User: What surface does this minibinder cover on its target, the plasmid mobilization relaxosome protein MobC from the Terrabacteria group?

Target: MSEKRDKKETLKLQRKFNHTFKLNELENDKLKHLQSVTGMSVSKIVRDTLFNEQSILSSGRIENVEELNEYRQTQIDLMKMIEQERIELNRIGNNINQIAKQLNARNDDSFEKELEESLKLLKSITFTNREVVEQLWQRHKSIELLI

Starting binder: MSRRERRIRRKLERVRRRARRNPGNPWLQILVKAAEILLPAFEELEERGAPEEMLEQVEEVAMEI

This is the structural model for those sequences.
Amino acid sequence: MSEKRDKKETLKLQRKFNHTFKLNELENDKLKHLQSVTGMSVSKIVRDTLFNEQSILSSGRIENVEELNEYRQTQIDLMKMIEQERIELNRIGNNINQIAKQLNARNDDSFEKELEESLKLLKSITFTNREVVEQLWQRHKSIELLI
Amino acid sequence: MSRRERRIRRKLERVRRRARRNPGNPWLQILVKAAEILLPAFEELEERGAPEEMLEQVEEVAMEI
């Protein structure tokens, strides 16, 4: 009885149905990318996407083209915000380097206040936007892990 | 190398390891850049004999990122 039930369940798990579909060039490029990242066959990617509840499509995070486009726009916005932070860090780094180089020529309270101001700006970049960047990164990371 | 400098170097290494474990996280790249600004700044200030208060300010910010 147990062995017959296991055999019947094993027969249900056989992959014996073929389906054919066509992709445009953009769709095919994305599929090829998923293959190269995961090492998975096309069939396995398709089955995982449709039947694994942890996949992006099963999780309800991206259910249609419009949501995928919103995800792409979120990535662009994140990259723009990060680039602005990098530009500001470069300016602050230059200011701190100038303060350090000028110390022997002028060693008074004005140097200490200039350094404090530059350090507050640097700290602000790393802290003030942290929650927004972290929230955007967590959304990005959870989608990336499903791929 | 001073005690404060060693702490800042260890922090930079911790941030770098975190970034390597999370490739593509752009916030961690910002933290690495900030630490890479602070360490040379601390070294220059220390070499030029900056007051202890200035060295402490740099170290404090480095530990908080």

Expert: It covers a long helical face, where hydrophobic residues such as I82, L89, L115 and L122 lie among charged ones such as E112, K123 and R130. The binder's second and third helices make most of the contacts. Here, residues numbered up to 65 are the binder's, and higher numbers are the target's. All structures and binding effects come from computation, not experiment.

User: What does G24W+V61F+I65H do?

Expert: G24 grazes the target's W137, V61 rests on L119, and I65 on T126. The modelled interaction gets much weaker. No reliable pose emerges, so crowding by the larger rings is only a guess.

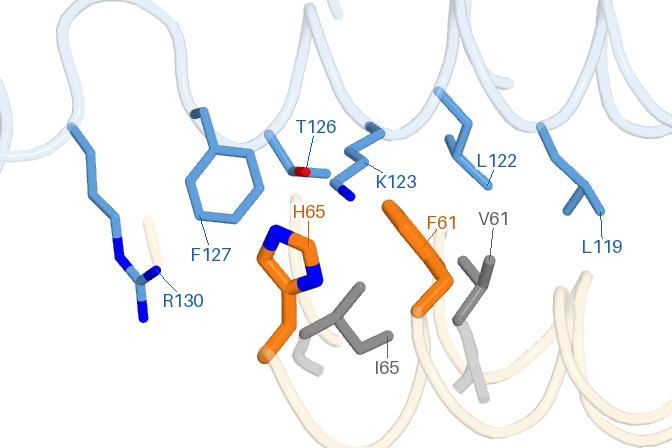
V61F and I65H near L119 and T126, with old side chains gray, new ones orange and target residues blue. Dashes in these pictures mark polar contacts in a single prediction; the text follows the consensus of the predictions, so the two can differ.

User: And E44S+G49S+E53R?

Expert: E44 lies against A100, while G49 and E53 just reach L103 and E112, respectively. This variant is expected to be a much weaker binder. Its placement is uncertain, and those light contacts don't explain the loss.

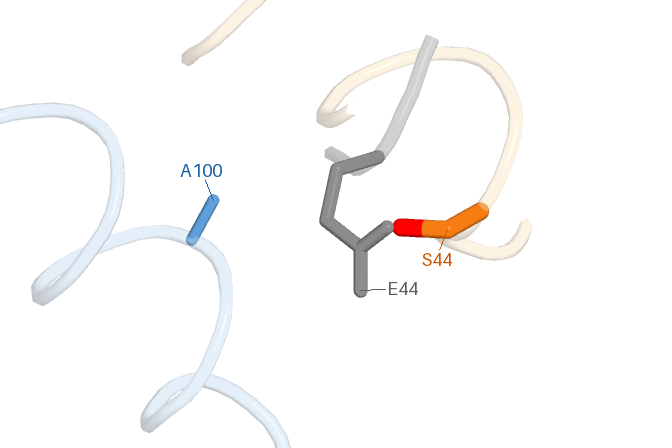
E44S beside target A100, overlaid on the earlier pose.

User: What about N22D alone?

Expert: N22, in a loop, has no lasting target contact. The substitution is predicted to be advantageous and enters the working design. D22 hydrogen-bonds to W137 and forms a salt bridge with K141, which probably outweighs repulsion from nearby E134.

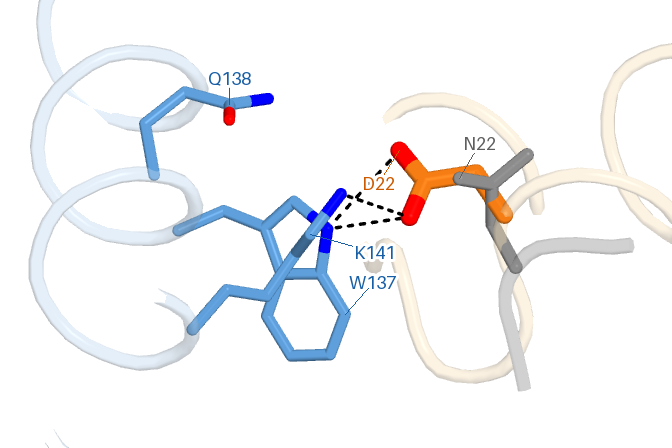
N22D with target W137, Q138 and K141.

User: How does I37W fare?

Expert: I37, on the second helix, meets L89, G93 and L122. With tryptophan, the modelled interaction gets far weaker. No dependable pose results, perhaps because the indole is too big for this spot.

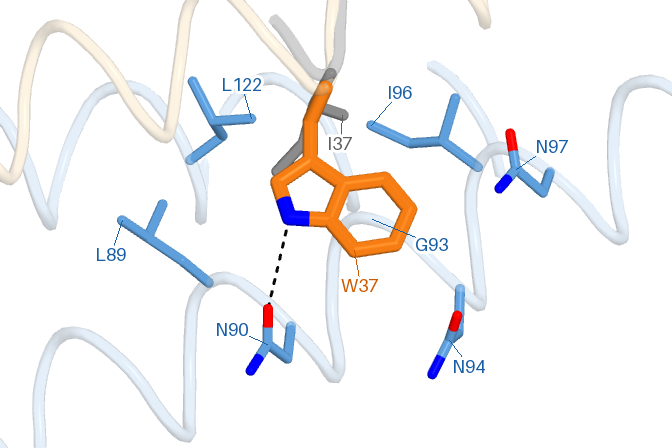
I37W among target L89, G93 and L122.

User: What happens with K33L+P40N+Q57M?

Expert: K33 touches L89 and hydrogen-bonds to N90, P40 has no steady partner, and Q57 skims the patch around L115. A stronger binder is expected, so the working design takes all three. L33 lies against R86 and L89, N40 hydrogen-bonds to N97, and M57 covers E112, L115 and E116. Added nonpolar contact, the new bond or removing a helix-straining proline could each help.

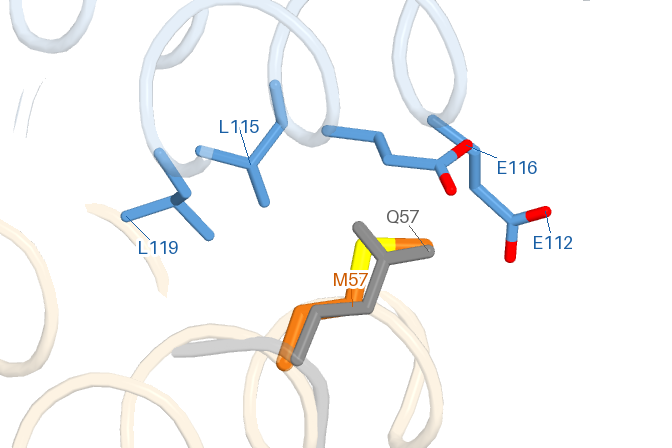
Q57M facing target E112, L115 and E116.

User: And P23R+I30F+L33K?

Expert: P23 brushes W137, I30 sits among I82, E85, R86 and L89, and L33 shares the last two. The combination is predicted to be damaging. R23 adds no contact, F30 trades I82 for I125 and T126, and K33 keeps only L89. Poorer packing near I82 or R86 may be responsible.

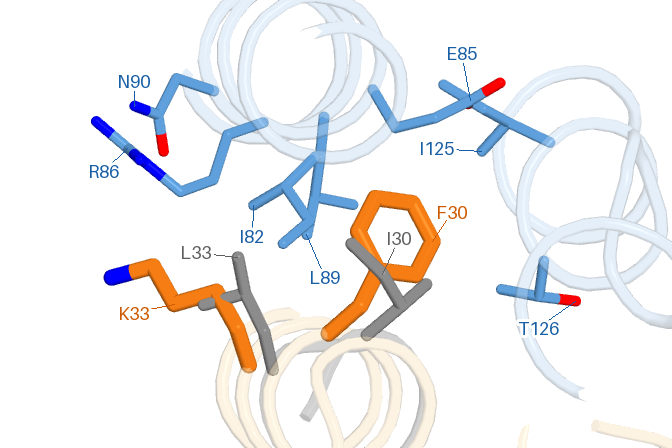
I30F and L33K near target I82, R86 and L89.

User: What comes of P26L+W27E+V58F?

Expert: P26 contacts I82, V133 and W137. W27 leans on R130 and hydrogen-bonds to the T126 backbone, and V58 lies by L115 and L119. The modelled interaction becomes much weaker, with no trustworthy pose to show which substitution matters.

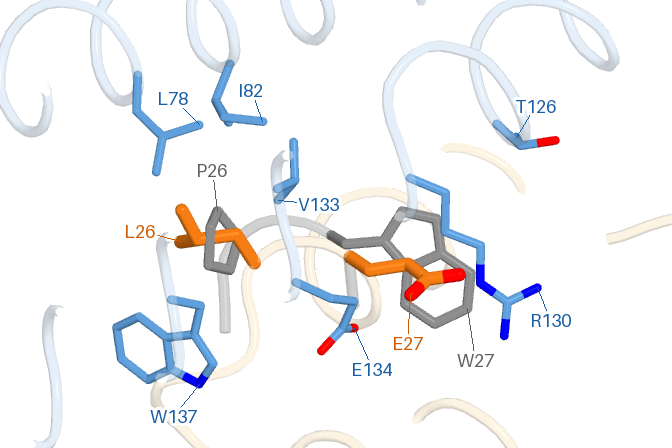
P26L and W27E overlaid on the earlier pose, near target I82, R130 and W137.

User: What does E44N do?

Expert: E44 now only grazes N97 and A100. Asparagine is predicted to be tolerated, with no clear gain, so E44 stays. N44 hydrogen-bonds to N97, but such a bond may merely replace one to water.

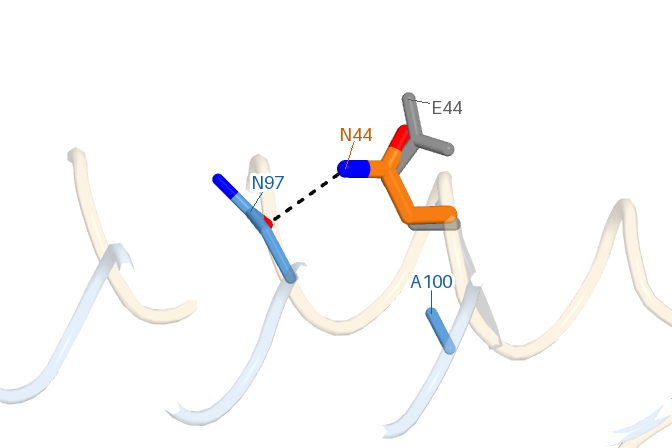
E44N beside target N97 and A100.

User: How about W27T+L31F+P51S?

Expert: W27 contacts R130 and the T126 backbone, L31 touches T126, and P51 has no stable contact. The modelled interaction gets stronger, and all three join the working design. T27 nestles against I82, V133, E134 and W137, with its backbone hydrogen-bonded to N129. F31 spans T126, N129 and R130, and S51 hydrogen-bonds to E112, although D22 loses its hydrogen bond and salt bridge. A smaller residue at 27 and a larger one at 31 may seat the helix better, but this variant cannot separate the contributions.

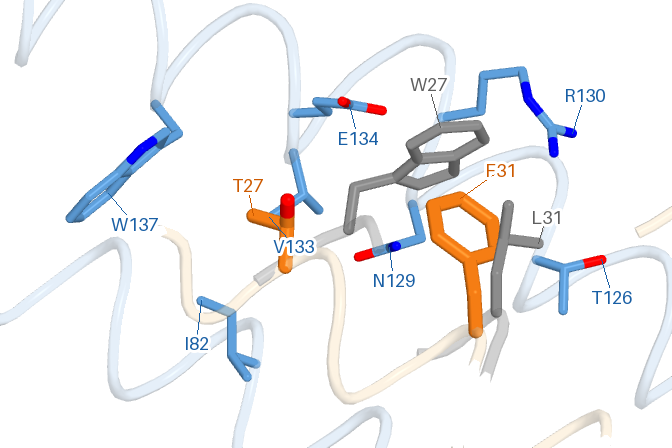
W27T and L31F with target I82, N129, R130 and V133.

User: And P26S+R48M+E53F?

Expert: P26 rests on M79, I82 and W137, R48 runs along A100, K101 and L103, and E53 sits near the similarly charged E112. This is expected to be a weaker binder. F53 reaches E112, but S26 scarcely meets I82 and M48 keeps only A100, suggesting a loss of packing at both ends of the helix.

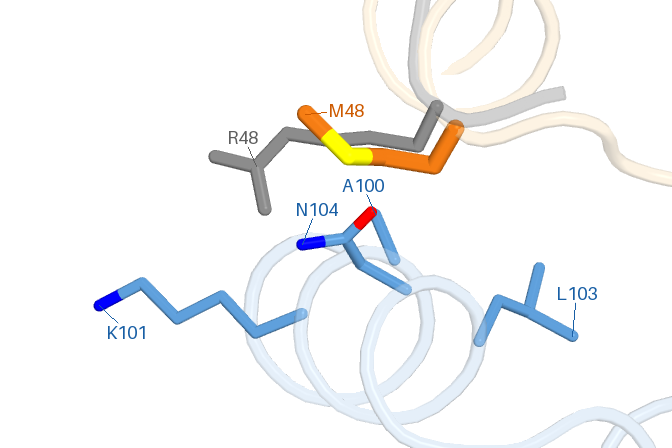
R48M near target A100, K101 and L103.

User: What about T27K+I37S+M54H?

Expert: T27 occupies the site by I82 and V133, I37 touches L89, and M54 fits among L103, F111, E112 and L115. The set is predicted to be severely damaging. It yields no convincing pose, plausibly because more polar side chains now face largely hydrophobic patches.

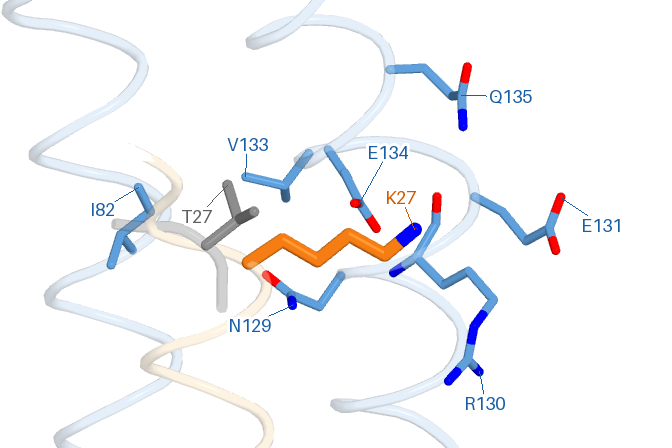
T27K overlaid on the earlier pose, near target I82, V133 and E134.

User: How does T27W+F31L+M54E compare?

Expert: T27 and M54 start in those same sites, and F31 covers T126, N129 and R130. A far weaker binder is expected. W27 shifts to T126 and R130, L31 hardly reaches T126, and E54 brings negative charge beside E112, which loses its bond to S51. Repulsion and lost packing could both contribute.

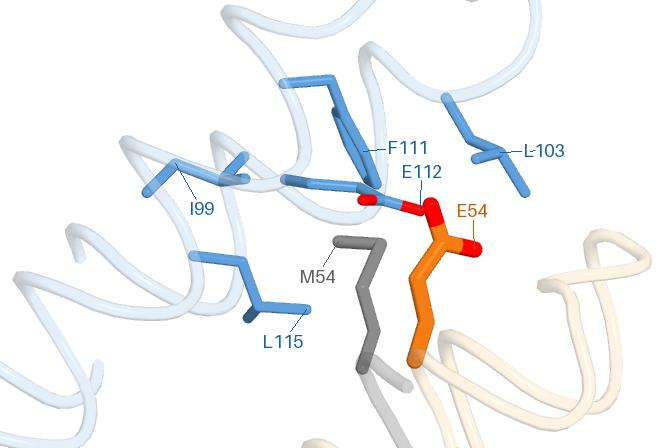
M54E among target L103, F111, E112 and L115.

User: And F31L+L33Y+L45R?

Expert: F31 lies over T126, N129 and R130, L33 over R86 and L89, and L45 over A100 and L115. Here the modelled interaction gets much weaker, and no pose is reliable. Putting a charge in L45's nonpolar site is one possible cause.

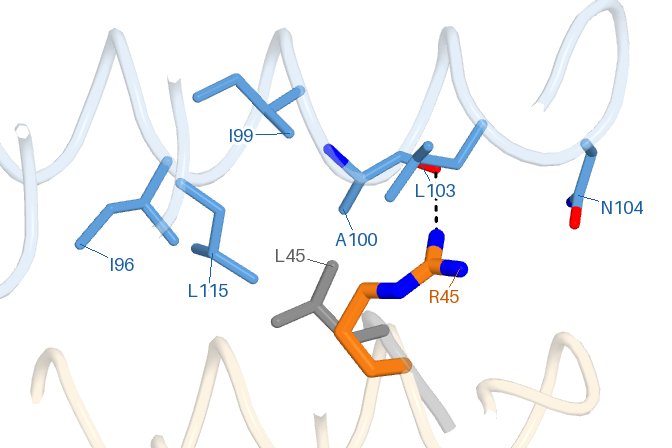
L45R near target A100, L103 and L115.

User: What does T27R+R48W+I65K give?

Expert: T27 sits by I82 and V133, R48 along A100, K101 and L103, and I65 on T126. Together the substitutions are predicted to be highly damaging. R27 makes only glancing contacts, W48 retains just A100, and K65 touches T126 and F127 but approaches the positive R130. Looser packing and repulsion probably add up.

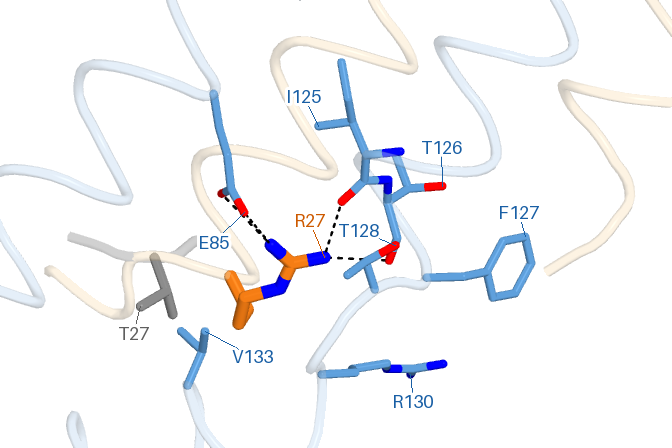
T27R near target T126, R130 and V133.

User: What about T27W by itself?

Expert: T27 contacts I82, V133, E134 and W137, with its backbone bonded to N129. Restoring tryptophan makes the modelled interaction weaker. The ring keeps V133 but moves toward T126, F127, N129 and R130, while I30 and F31 lose N129. D22 recovers its bonds, apparently without compensating. This isolates a predicted benefit of threonine in the working design, probably from its compact fit.

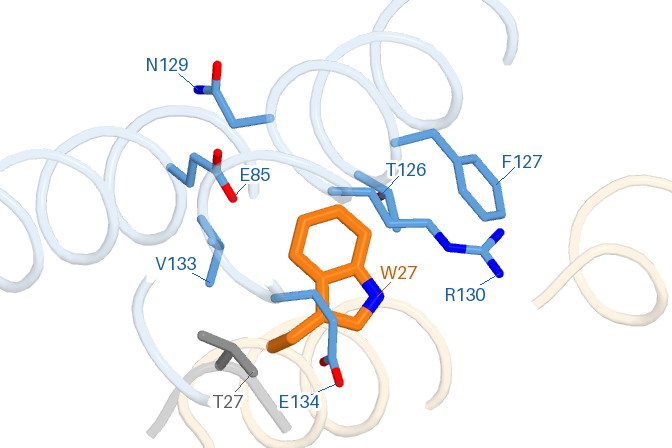
T27W with target T126, N129, R130 and V133.

User: What happens with E53Q?

Expert: E53, on the third helix, lies close to the negative E112. The modelled interaction is essentially unchanged, and E53 is kept. Q53 just brushes E112 and D22 regains its salt bridge to K141, so the repulsion seems to cost little.

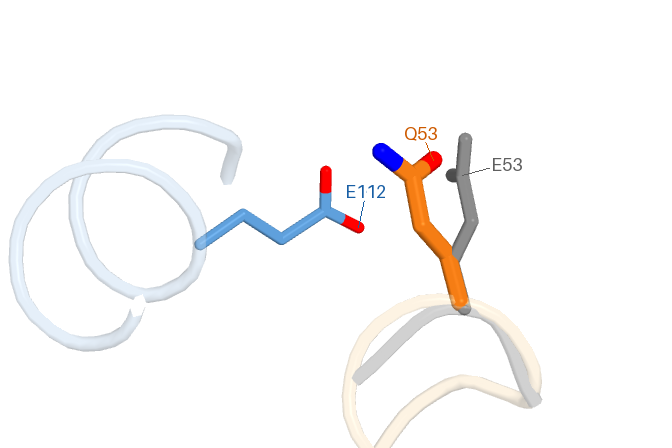
E53Q beside target E112.

User: And E53R?

Expert: This reverses the charge facing E112. It is predicted to be tolerated, with no real advantage, and is not carried forward. R53 rests against E112 without a salt bridge, suggesting that charge matters little here.

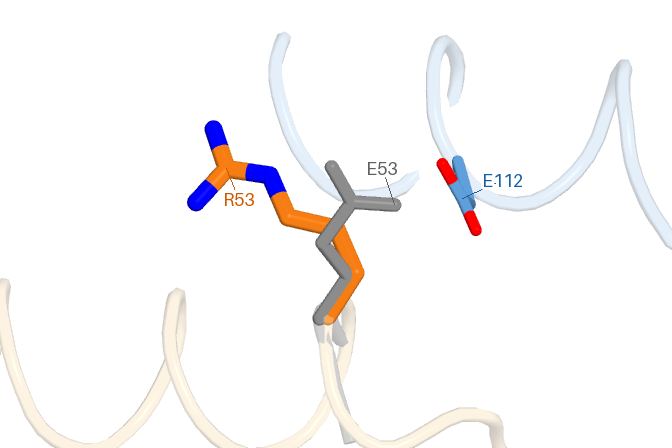
E53R beside target E112.

User: How does A41G fare?

Expert: A41 makes only slight contact with I96. The variant is expected to be a weaker binder. G41 skims I96 and N97, so local contacts explain little. Glycine may destabilize the helix, and farther along it T27 loses I82 and V133.

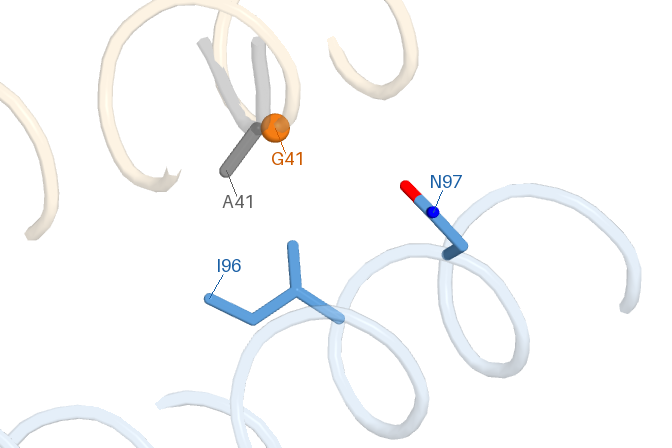
A41G near target I96 and N97.

User: And I30F+I37V+L38V?

Expert: I30 meets I82, E85, R86 and N129, I37 touches L89, and L38 touches L122. The modelled interaction gets weaker. Both valines keep those partners, while F30 gives up I82 and R86 for L89, I125 and T126, and T27 loses its backbone bond. The ring may displace the helix, though valine also favors helices less.

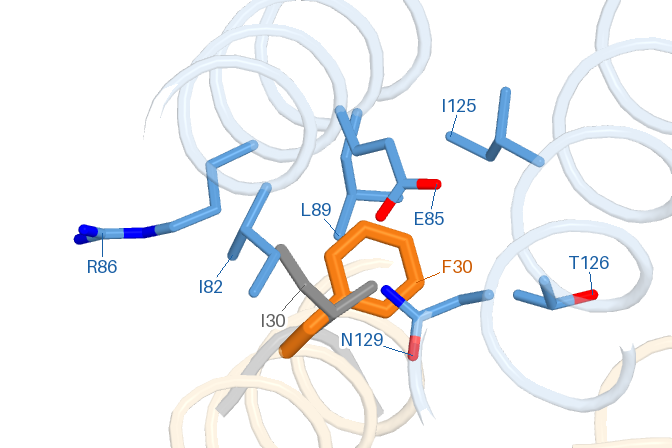
I30F among target I82, L89, T126 and N129.

User: Which design is best overall, and what does this target want from a binder?

Expert: The best carries N22D+W27T+L31F+K33L+P40N+P51S+Q57M. It is expected to be a much stronger binder than the start, and its interface is confidently predicted.

Final binder: MSRRERRIRRKLERVRRRARRDPGNPTLQIFVLAAEILLNAFEELEERGASEEMLEMVEEVAMEI

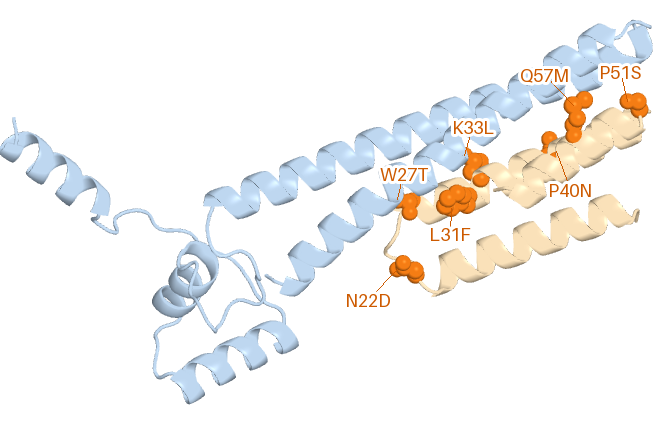
The final complex, with the target pale blue, the binder pale orange and side chains that differ from the start as orange spheres.

The predictions favor a mostly nonpolar helical face with carefully sized side chains. Single substitutions support compact threonine over tryptophan at 27, isoleucine over tryptophan at 37, and alanine over glycine at 41. Aspartate at 22 is favored when introduced, though its bonds do not persist.

Evidence from combined substitutions is less direct. It favors P26 and aliphatic I30 against the target's I82, aromatic F31 by N129, L33 on L89, and long R48 along A100, K101 and L103. Nonpolar L45, M54 and M57 cover the region around L115, while polar N40 and S51 offer hydrogen bonds to N97 and E112.

Positions 44 and 53 accept the polar alternatives tried singly. The predictions argue against bulky rings at 27 and 37 and glycine at 41, and more tentatively against phenylalanine at 30 or charges at 27, 45 and 54.